# Fitting a nanobody to the helical face of an Hpt domain

How does a binder grip a surface where oily and charged side chains lie side by side? This site, on an Hpt domain-containing protein from Eubacteriales, mixes leucines and aromatic rings with arginines, a histidine and an aspartate. A partner has to cover the nonpolar surface without leaving nearby charges stranded.

Target sequence: MTLRECYETVGGSYDRVVERLGSAALVDKYIRRVPGDRSYQMLLDAMAAHREEEAFRAAHTLKGFCLTLGLDDLASSAGELTEALRHGRTPEADGLLRKVTADYERTVRAIAQLPARKESAGHI

Starting nanobody: QVQLVESGGGSVQAGGSLRLSCAASGNISRLQIMGWFRQGPGKEREGVASIYTDDGYTYYTDSVKGRFTISQDNAKNTIYLQMNSLKPEDTAMYFCAGSIVAFSDYLPEEDVQYWGRGTQVTVSS

A model of the two together, with the target as the first chain:
């Protein structure tokens, strides 16, 4: 799977995100941090524990990097959840969390299909 | 590509105030998060405050809450740190910092993409 094909799966525009970040190499560098980022798990834990401020902060962080990285489906669902948590948890939040989970799992799965980055390990 | 330039440092008596500025210039993609770090004599550099440039969401380290205020002027690509009720413990070199992508509700040092040169703040008893 190419970086361009990955962006089709996540509902984003490869060309727009490359223009925004300045290069495909920079997009590749940052997008690979998404699966290892703790914001999604922190969101799940805070929602389950009814820790409303922590849930808001985690959703806000998730929305933020998804928006900048052009992960547009997840940015949209995380954005809706962020607003549903901003001034306390609303009745809609549980349904919005399920939408975030679906988008997150699809996004991380797509990123996991990218070729591993080649390190300079003395091979020429 | 991006240059961060701090100003507003100086010497002040304990209880006084200073306002730091940091202007971003160069071939700028919008930095998603900007902030201030400081390094006191013989100490490790620590984060002080950060701001998301999109919506103004802020973070403060506990030791400055209620005394320091981070703000921004999007028209000038500039952030500010208003420092009130200054203490000798606030004496440090203050650095502007930023990143195009934020992976936290604050800006950890390992995520800083651009650093300023620093401006000295000295608070005397």

All structures and outcomes here are computed predictions, and none comes from an assay. Residues are numbered sequentially along each chain, without an antibody numbering scheme. Every mutation is in the nanobody, and each variant is compared with its parent, the best design up to that point.

## 1. V101W

Val101, in the nanobody's CDR3 loop, rests against the target's Tyr30, Phe65 and Leu69. The model says that tryptophan here greatly weakens the interface. It finds no reliable binding arrangement, possibly because the broad indole ring overfills a space suited to valine.

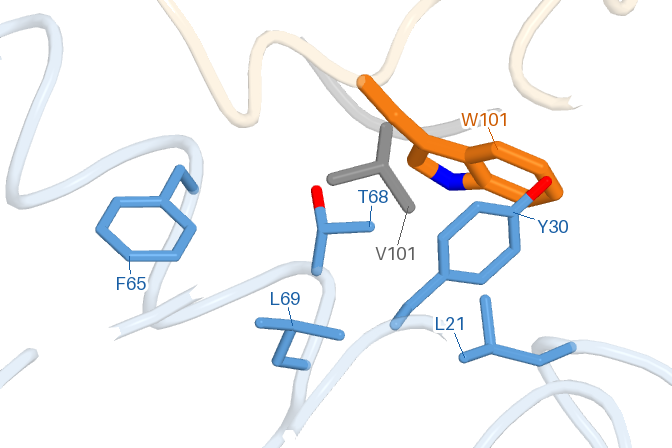
V101W near target Leu21, Tyr30, Phe65, Thr68 and Leu69, with the old side chain gray, the new one orange and target residues blue. The close-ups each come from a single predicted structure, whose polar contacts are dashed; the text follows the consensus of the predictions, so the two can differ.

## 2. Y52A

Tyr52, in CDR2, lies against the target's His60. The alanine variant is predicted to associate far less readily than the parent. Ala52 makes no lasting contact, and Gln32 in CDR1 stops pressing against target Gly64. A methyl group probably cannot replace the surface that the ring offers to the histidine.

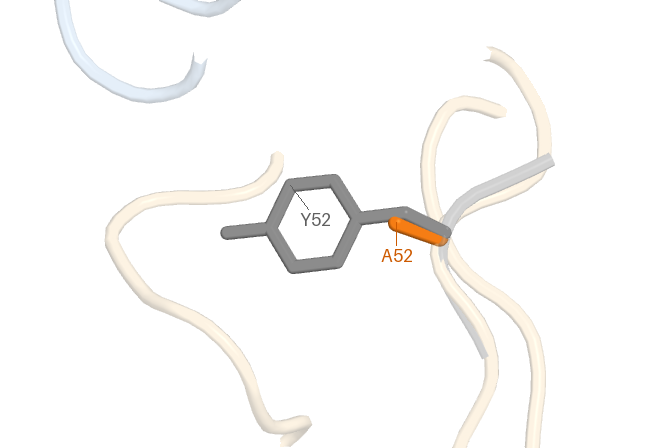
Y52A with the old binder laid onto the new pose and no target residue near enough to draw.

## 3. F103L

Phe103, in CDR3, nestles among the target's Tyr30, Arg33, Phe65 and Leu69. Given leucine instead, predicted binding drops sharply. The model cannot settle on a complex. Leucine is still hydrophobic, so the missing ingredient may be the size or flatness of the ring.

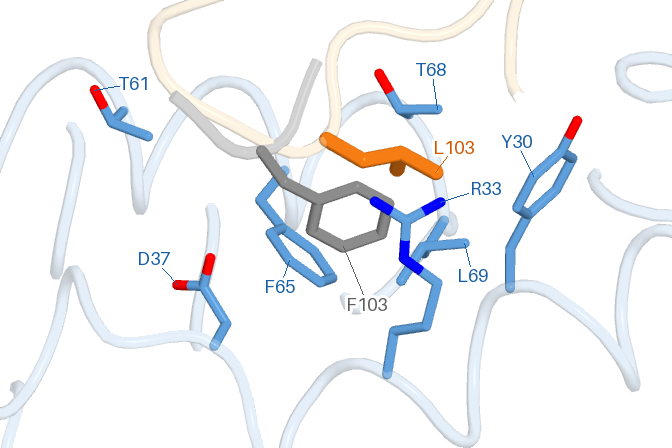
F103L amid target Tyr30, Arg33, Asp37, Thr61, Phe65, Thr68 and Leu69.

## 4. Q113N

Gln113, late in CDR3, only grazes the target's Leu26 and Tyr30. Following Q113N, the target is expected to be bound better than by the parent. Asn113 forms a hydrogen bond to Tyr30, although Gln32 loses its close fit against target Gly64. The shorter side chain plausibly holds the same amide group in a better position. Q113N is carried forward.

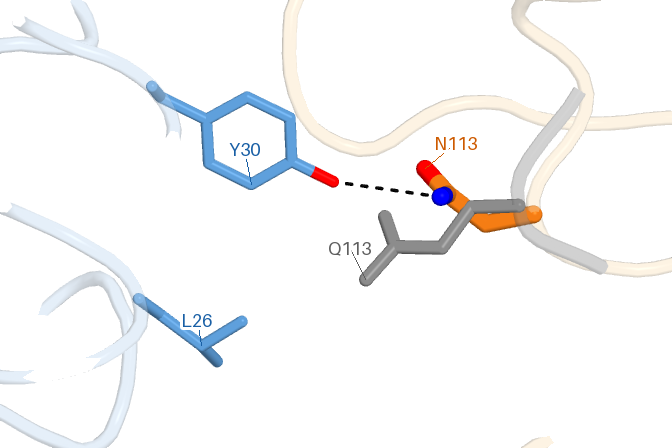
Q113N beside target Leu26 and Tyr30.

## 5. F103P

Proline replaces Phe103, which still touches target Tyr30, Arg33, Phe65 and Leu69. With this mutation, computed binding comes out much weaker than for the parent. No dependable pose emerges. Proline removes the aromatic ring and restricts the backbone, and either could unsettle the loop.

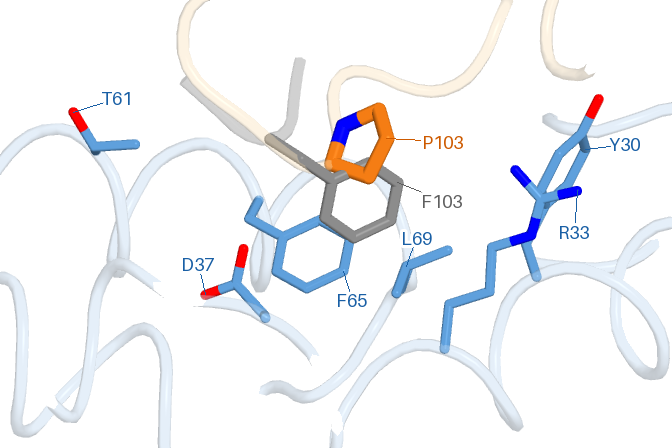
F103P with target Tyr30, Arg33, Asp37, Thr61, Phe65 and Leu69.

## 6. I100L

In the current parent, Ile100 of CDR3 just brushes the target's Tyr30 and Thr68. The model says that leucine strengthens the interface. Leu100 settles against Tyr30, and Gln32 gains close contact with target Thr68. The two side chains are isomers, so the benefit probably comes from shape, with the branch moved one carbon farther from the backbone. I100L joins Q113N in the parent.

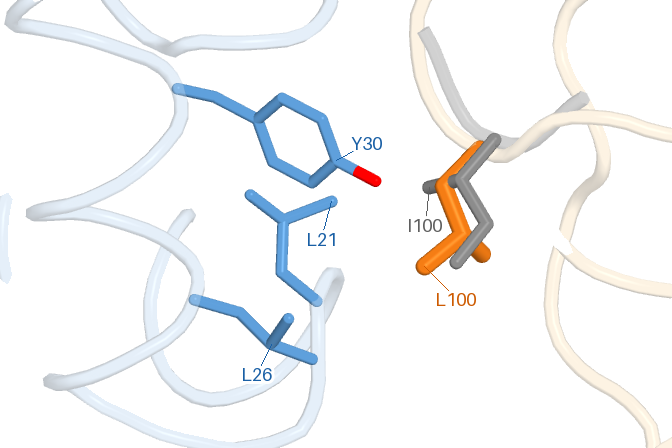
I100L near target Leu21, Leu26 and Tyr30.

## 7. F103L on the updated parent

Leucine again replaces Phe103, whose target neighbors remain Tyr30, Arg33, Phe65 and Leu69. This variant is predicted to associate far less readily than its parent.

This time there is a structure to interpret. Leu103 reaches Tyr30 and Phe65 but misses Arg33 and Leu69. Gln32 loses its hydrogen bond to the target's Gly64 backbone and its snug fit with Thr68, while Val101 leaves Phe65. Nanobody Arg30 gains a hydrogen bond to the target's Arg20 backbone, and nanobody Tyr57 meets target Arg57, but these evidently do not compensate. The ring may help seat the neighboring residues too.

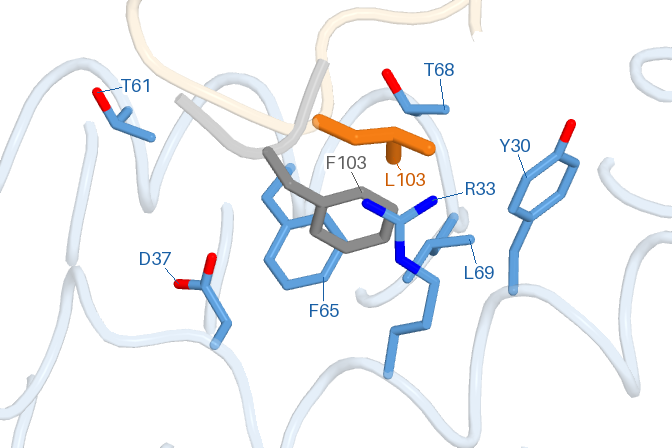
F103L surrounded by target Tyr30, Arg33, Asp37, Thr61, Phe65, Thr68 and Leu69.

## 8. S104R

Ser104, in CDR3, makes only glancing contact with the target's Thr61. Given arginine here, modelled binding drops. Arg104 likewise just skims Thr61, so the contacts do not explain the decline.

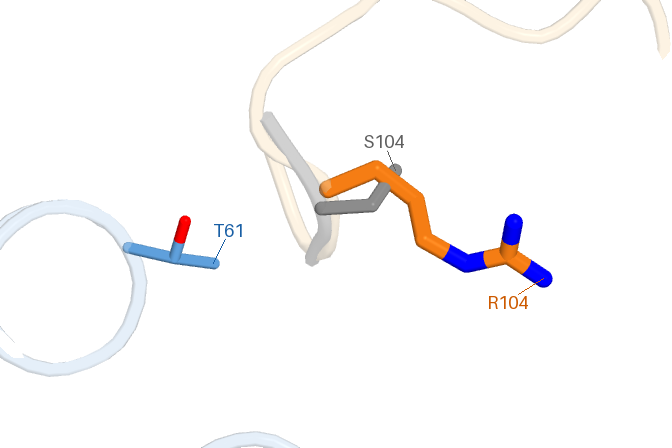
S104R next to target Thr61.

## 9. F103E

Glutamate takes the place of Phe103 among target Tyr30, Arg33, Phe65 and Leu69. Following this mutation, the target is expected to be bound far worse than by the parent. The model offers no trustworthy complex. A carboxylate could in principle pair with Arg33, but burying it among nonpolar groups is likely costly, and the ring's contacts are forfeited.

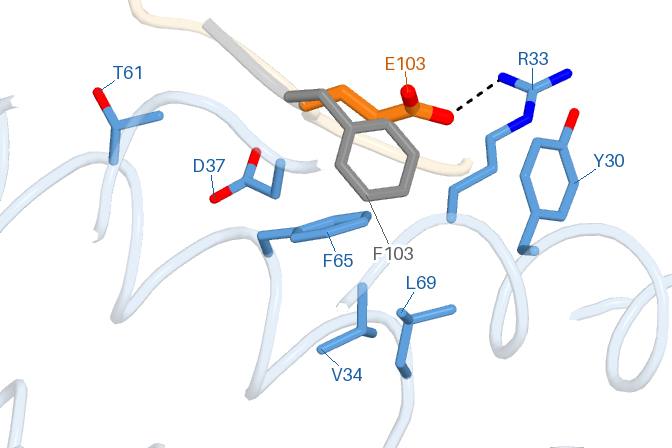
F103E with target Tyr30, Arg33, Val34, Asp37, Thr61, Phe65 and Leu69.

## 10. S99A

Ser99, near the start of CDR3, has no persistent contact with the target. With alanine, predicted binding comes out stronger than for the parent. Ala99 also stays clear of the target, and Val101 loses touch with target Phe65, so the contacts leave the gain unexplained. An effect on the loop's shape is one possibility. S99A is kept alongside I100L and Q113N.

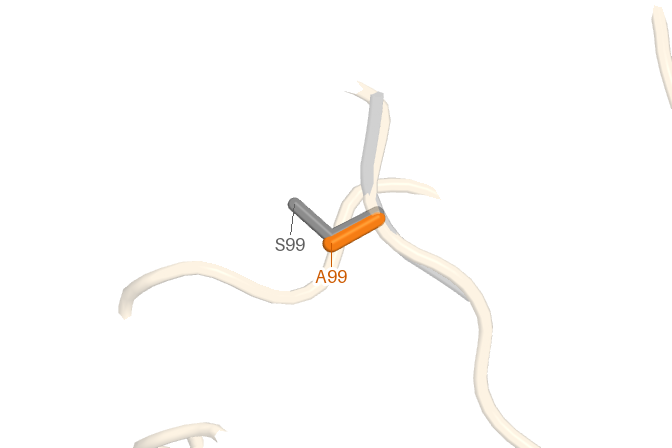
S99A, with no target residue close enough to be drawn.

## 11. F103S

Phe103 now touches the target's Asp37 as well as Tyr30, Arg33, Phe65 and Leu69. The model says that serine here severely weakens the interface. Ser103 only grazes Asp37, Thr61 and Phe65. Val101 regains Phe65, but the small polar side chain probably leaves most of the ring's space unfilled.

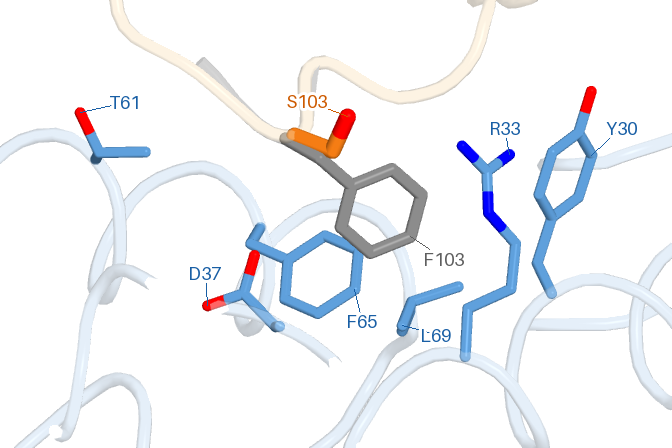
F103S among target Tyr30, Arg33, Asp37, Thr61, Phe65 and Leu69.

## 12. F103M

Methionine replaces Phe103 within the same group of target residues. The variant is predicted to associate much less readily than the parent. Met103 keeps Arg33 and Phe65 but gives up Tyr30, Asp37 and Leu69, and the nanobody's Arg30 loses a hydrogen bond to the target's Leu21 backbone. A flexible hydrophobic chain seems unable to cover what a rigid, flat ring does.

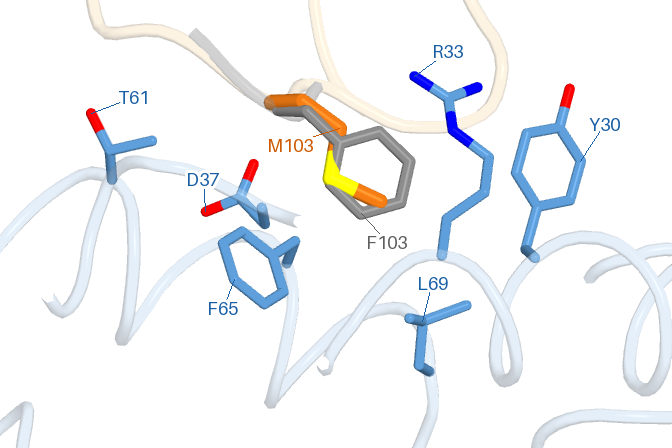
F103M beside target Tyr30, Arg33, Asp37, Thr61, Phe65 and Leu69.

## 13. Y57R and S104N

The nanobody's Tyr57, in CDR2, leans on target Phe56 and His60, while Ser104 brushes target Thr61. Given arginine and asparagine respectively, computed binding drops steeply.

The new arginine keeps His60 and hydrogen-bonds to Thr61, but it loses Phe56 and sits close to the target's own Arg57. Asn104 still only brushes Thr61. Gln32 also loosens from target Thr68, and Phe103 from target Asp37. Repulsion between the arginines is a plausible cause, though neither mutation is tested alone.

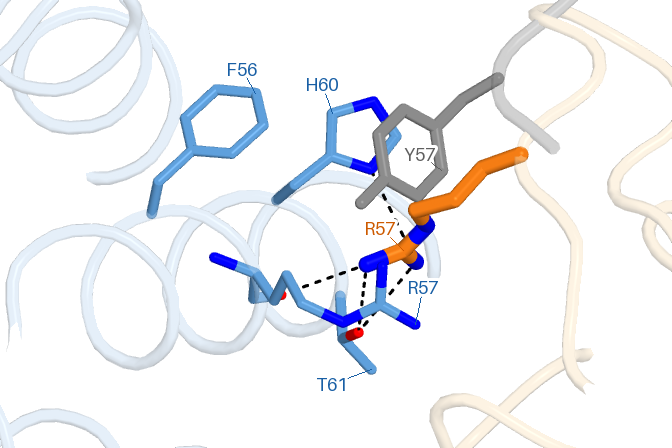
Y57R near target Phe56, Arg57, His60 and Thr61.

## 14. R30S and S104R

The nanobody's Arg30, in CDR1, hydrogen-bonds to the target's Leu21 backbone, and Ser104 lightly touches target Thr61. Following R30S and S104R together, the target is expected to be bound better than by the parent.

Ser30 gives up that hydrogen bond and only skims target Arg20. Arg104 forms a salt bridge with target Asp37 and a hydrogen bond to Ser39. These pairings may help, as may removing a positive charge near Arg20. Yet S104R alone lowered predicted binding in variant 8, before S99A was present, and R30S is never tested alone, so neither can take the credit. Both are carried forward.

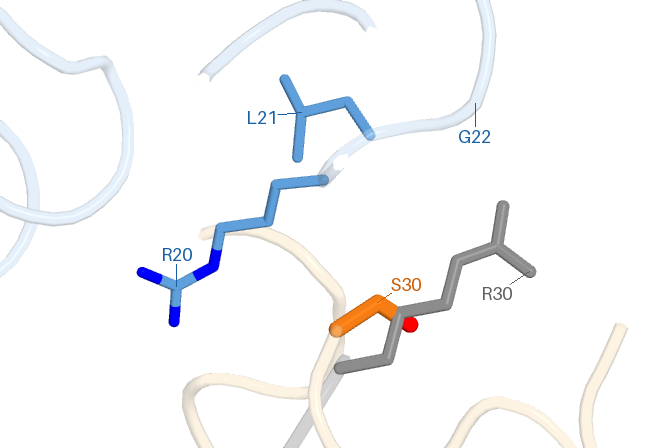
R30S beside target Arg20, Leu21 and Gly22.

## 15. A102M

Ala102, in CDR3, sits at the fringe of the target's Thr61 and Phe65. With methionine, modelled binding comes out far weaker than for the parent. Met102 reaches target His60, and the nanobody's Gln32, Asp55 and Val101 draw against Gly64, His60 and Phe65 respectively, while Phe103 leaves Asp37. These mostly added contacts do not account for the loss, though the longer side chain might strain the loop.

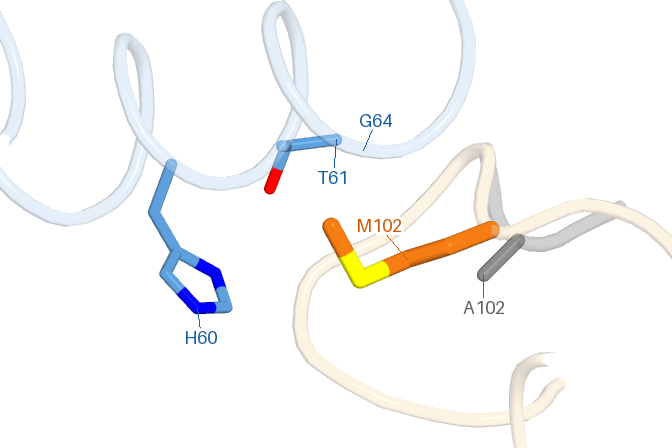
A102M near target His60, Thr61 and Gly64.

## 16. V101Y

Tyrosine replaces Val101, which in this parent rests on the target's Tyr30 and Leu69. The model says that the mutation greatly weakens the interface. As with tryptophan, no reliable arrangement is found, which suggests too little room for a large aromatic side chain.

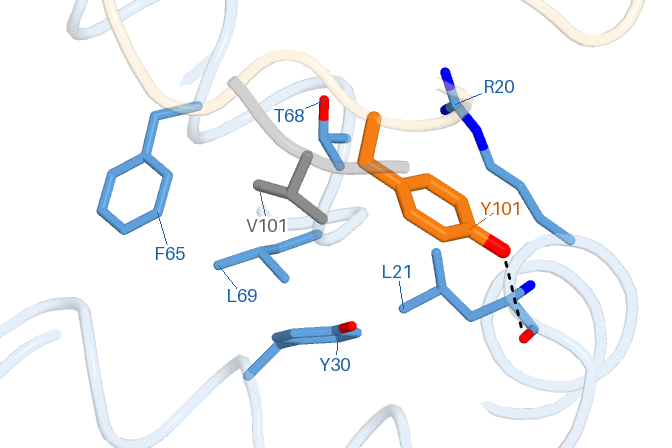
V101Y with target Arg20, Leu21, Tyr30, Phe65, Thr68 and Leu69.

## The resulting design

The best design overall is variant 14, which carries R30S, S99A, I100L, S104R and Q113N. It is predicted to bind far better than the starting nanobody, and the model is confident in its interface.

Final nanobody: QVQLVESGGGSVQAGGSLRLSCAASGNISSLQIMGWFRQGPGKEREGVASIYTDDGYTYYTDSVKGRFTISQDNAKNTIYLQMNSLKPEDTAMYFCAGALVAFRDYLPEEDVNYWGRGTQVTVSS

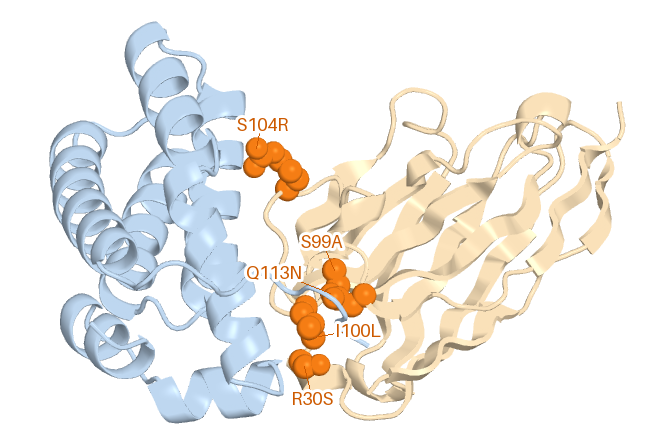
The whole final complex, with the target pale blue, the nanobody pale orange and side chains that differ from the start as orange spheres.

## What this target wants from a binder

At the nonpolar center, the predictions favor phenylalanine at nanobody position 103, against target Tyr30, Arg33, Asp37 and Phe65. Beside it, they favor compact valine at 101, against Tyr30 and Leu69, and alanine over methionine at 102. In CDR2, the rings of Tyr52 and Tyr57 cover target His60, with Tyr57 also reaching Phe56.

Around this center, the modelled interface relies on matched polar groups. The nanobody's Asp105 and Asp111 form salt bridges with target Arg57 and Arg33 respectively. Its Asp55 hydrogen-bonds to His60, and its Gln32 to Thr68 and the Gly64 backbone. These positions are never mutated, so their importance is inferred from the structure.

The predicted gains come from the edges: asparagine at 113 to hydrogen-bond with target Tyr30, and leucine at 100 and alanine at 99, although neither of the last two is a firm contact in the final complex. Arginine at 104 can pair with target Asp37 and Ser39, but is favored only in the design that also has Ser30 and Ala99.

The predictions argue against replacing Phe103 with a nonaromatic residue, putting large rings at 101, lengthening Ala102 or trimming Tyr52. More tentatively, they warn against a positive charge facing the target's Arg57.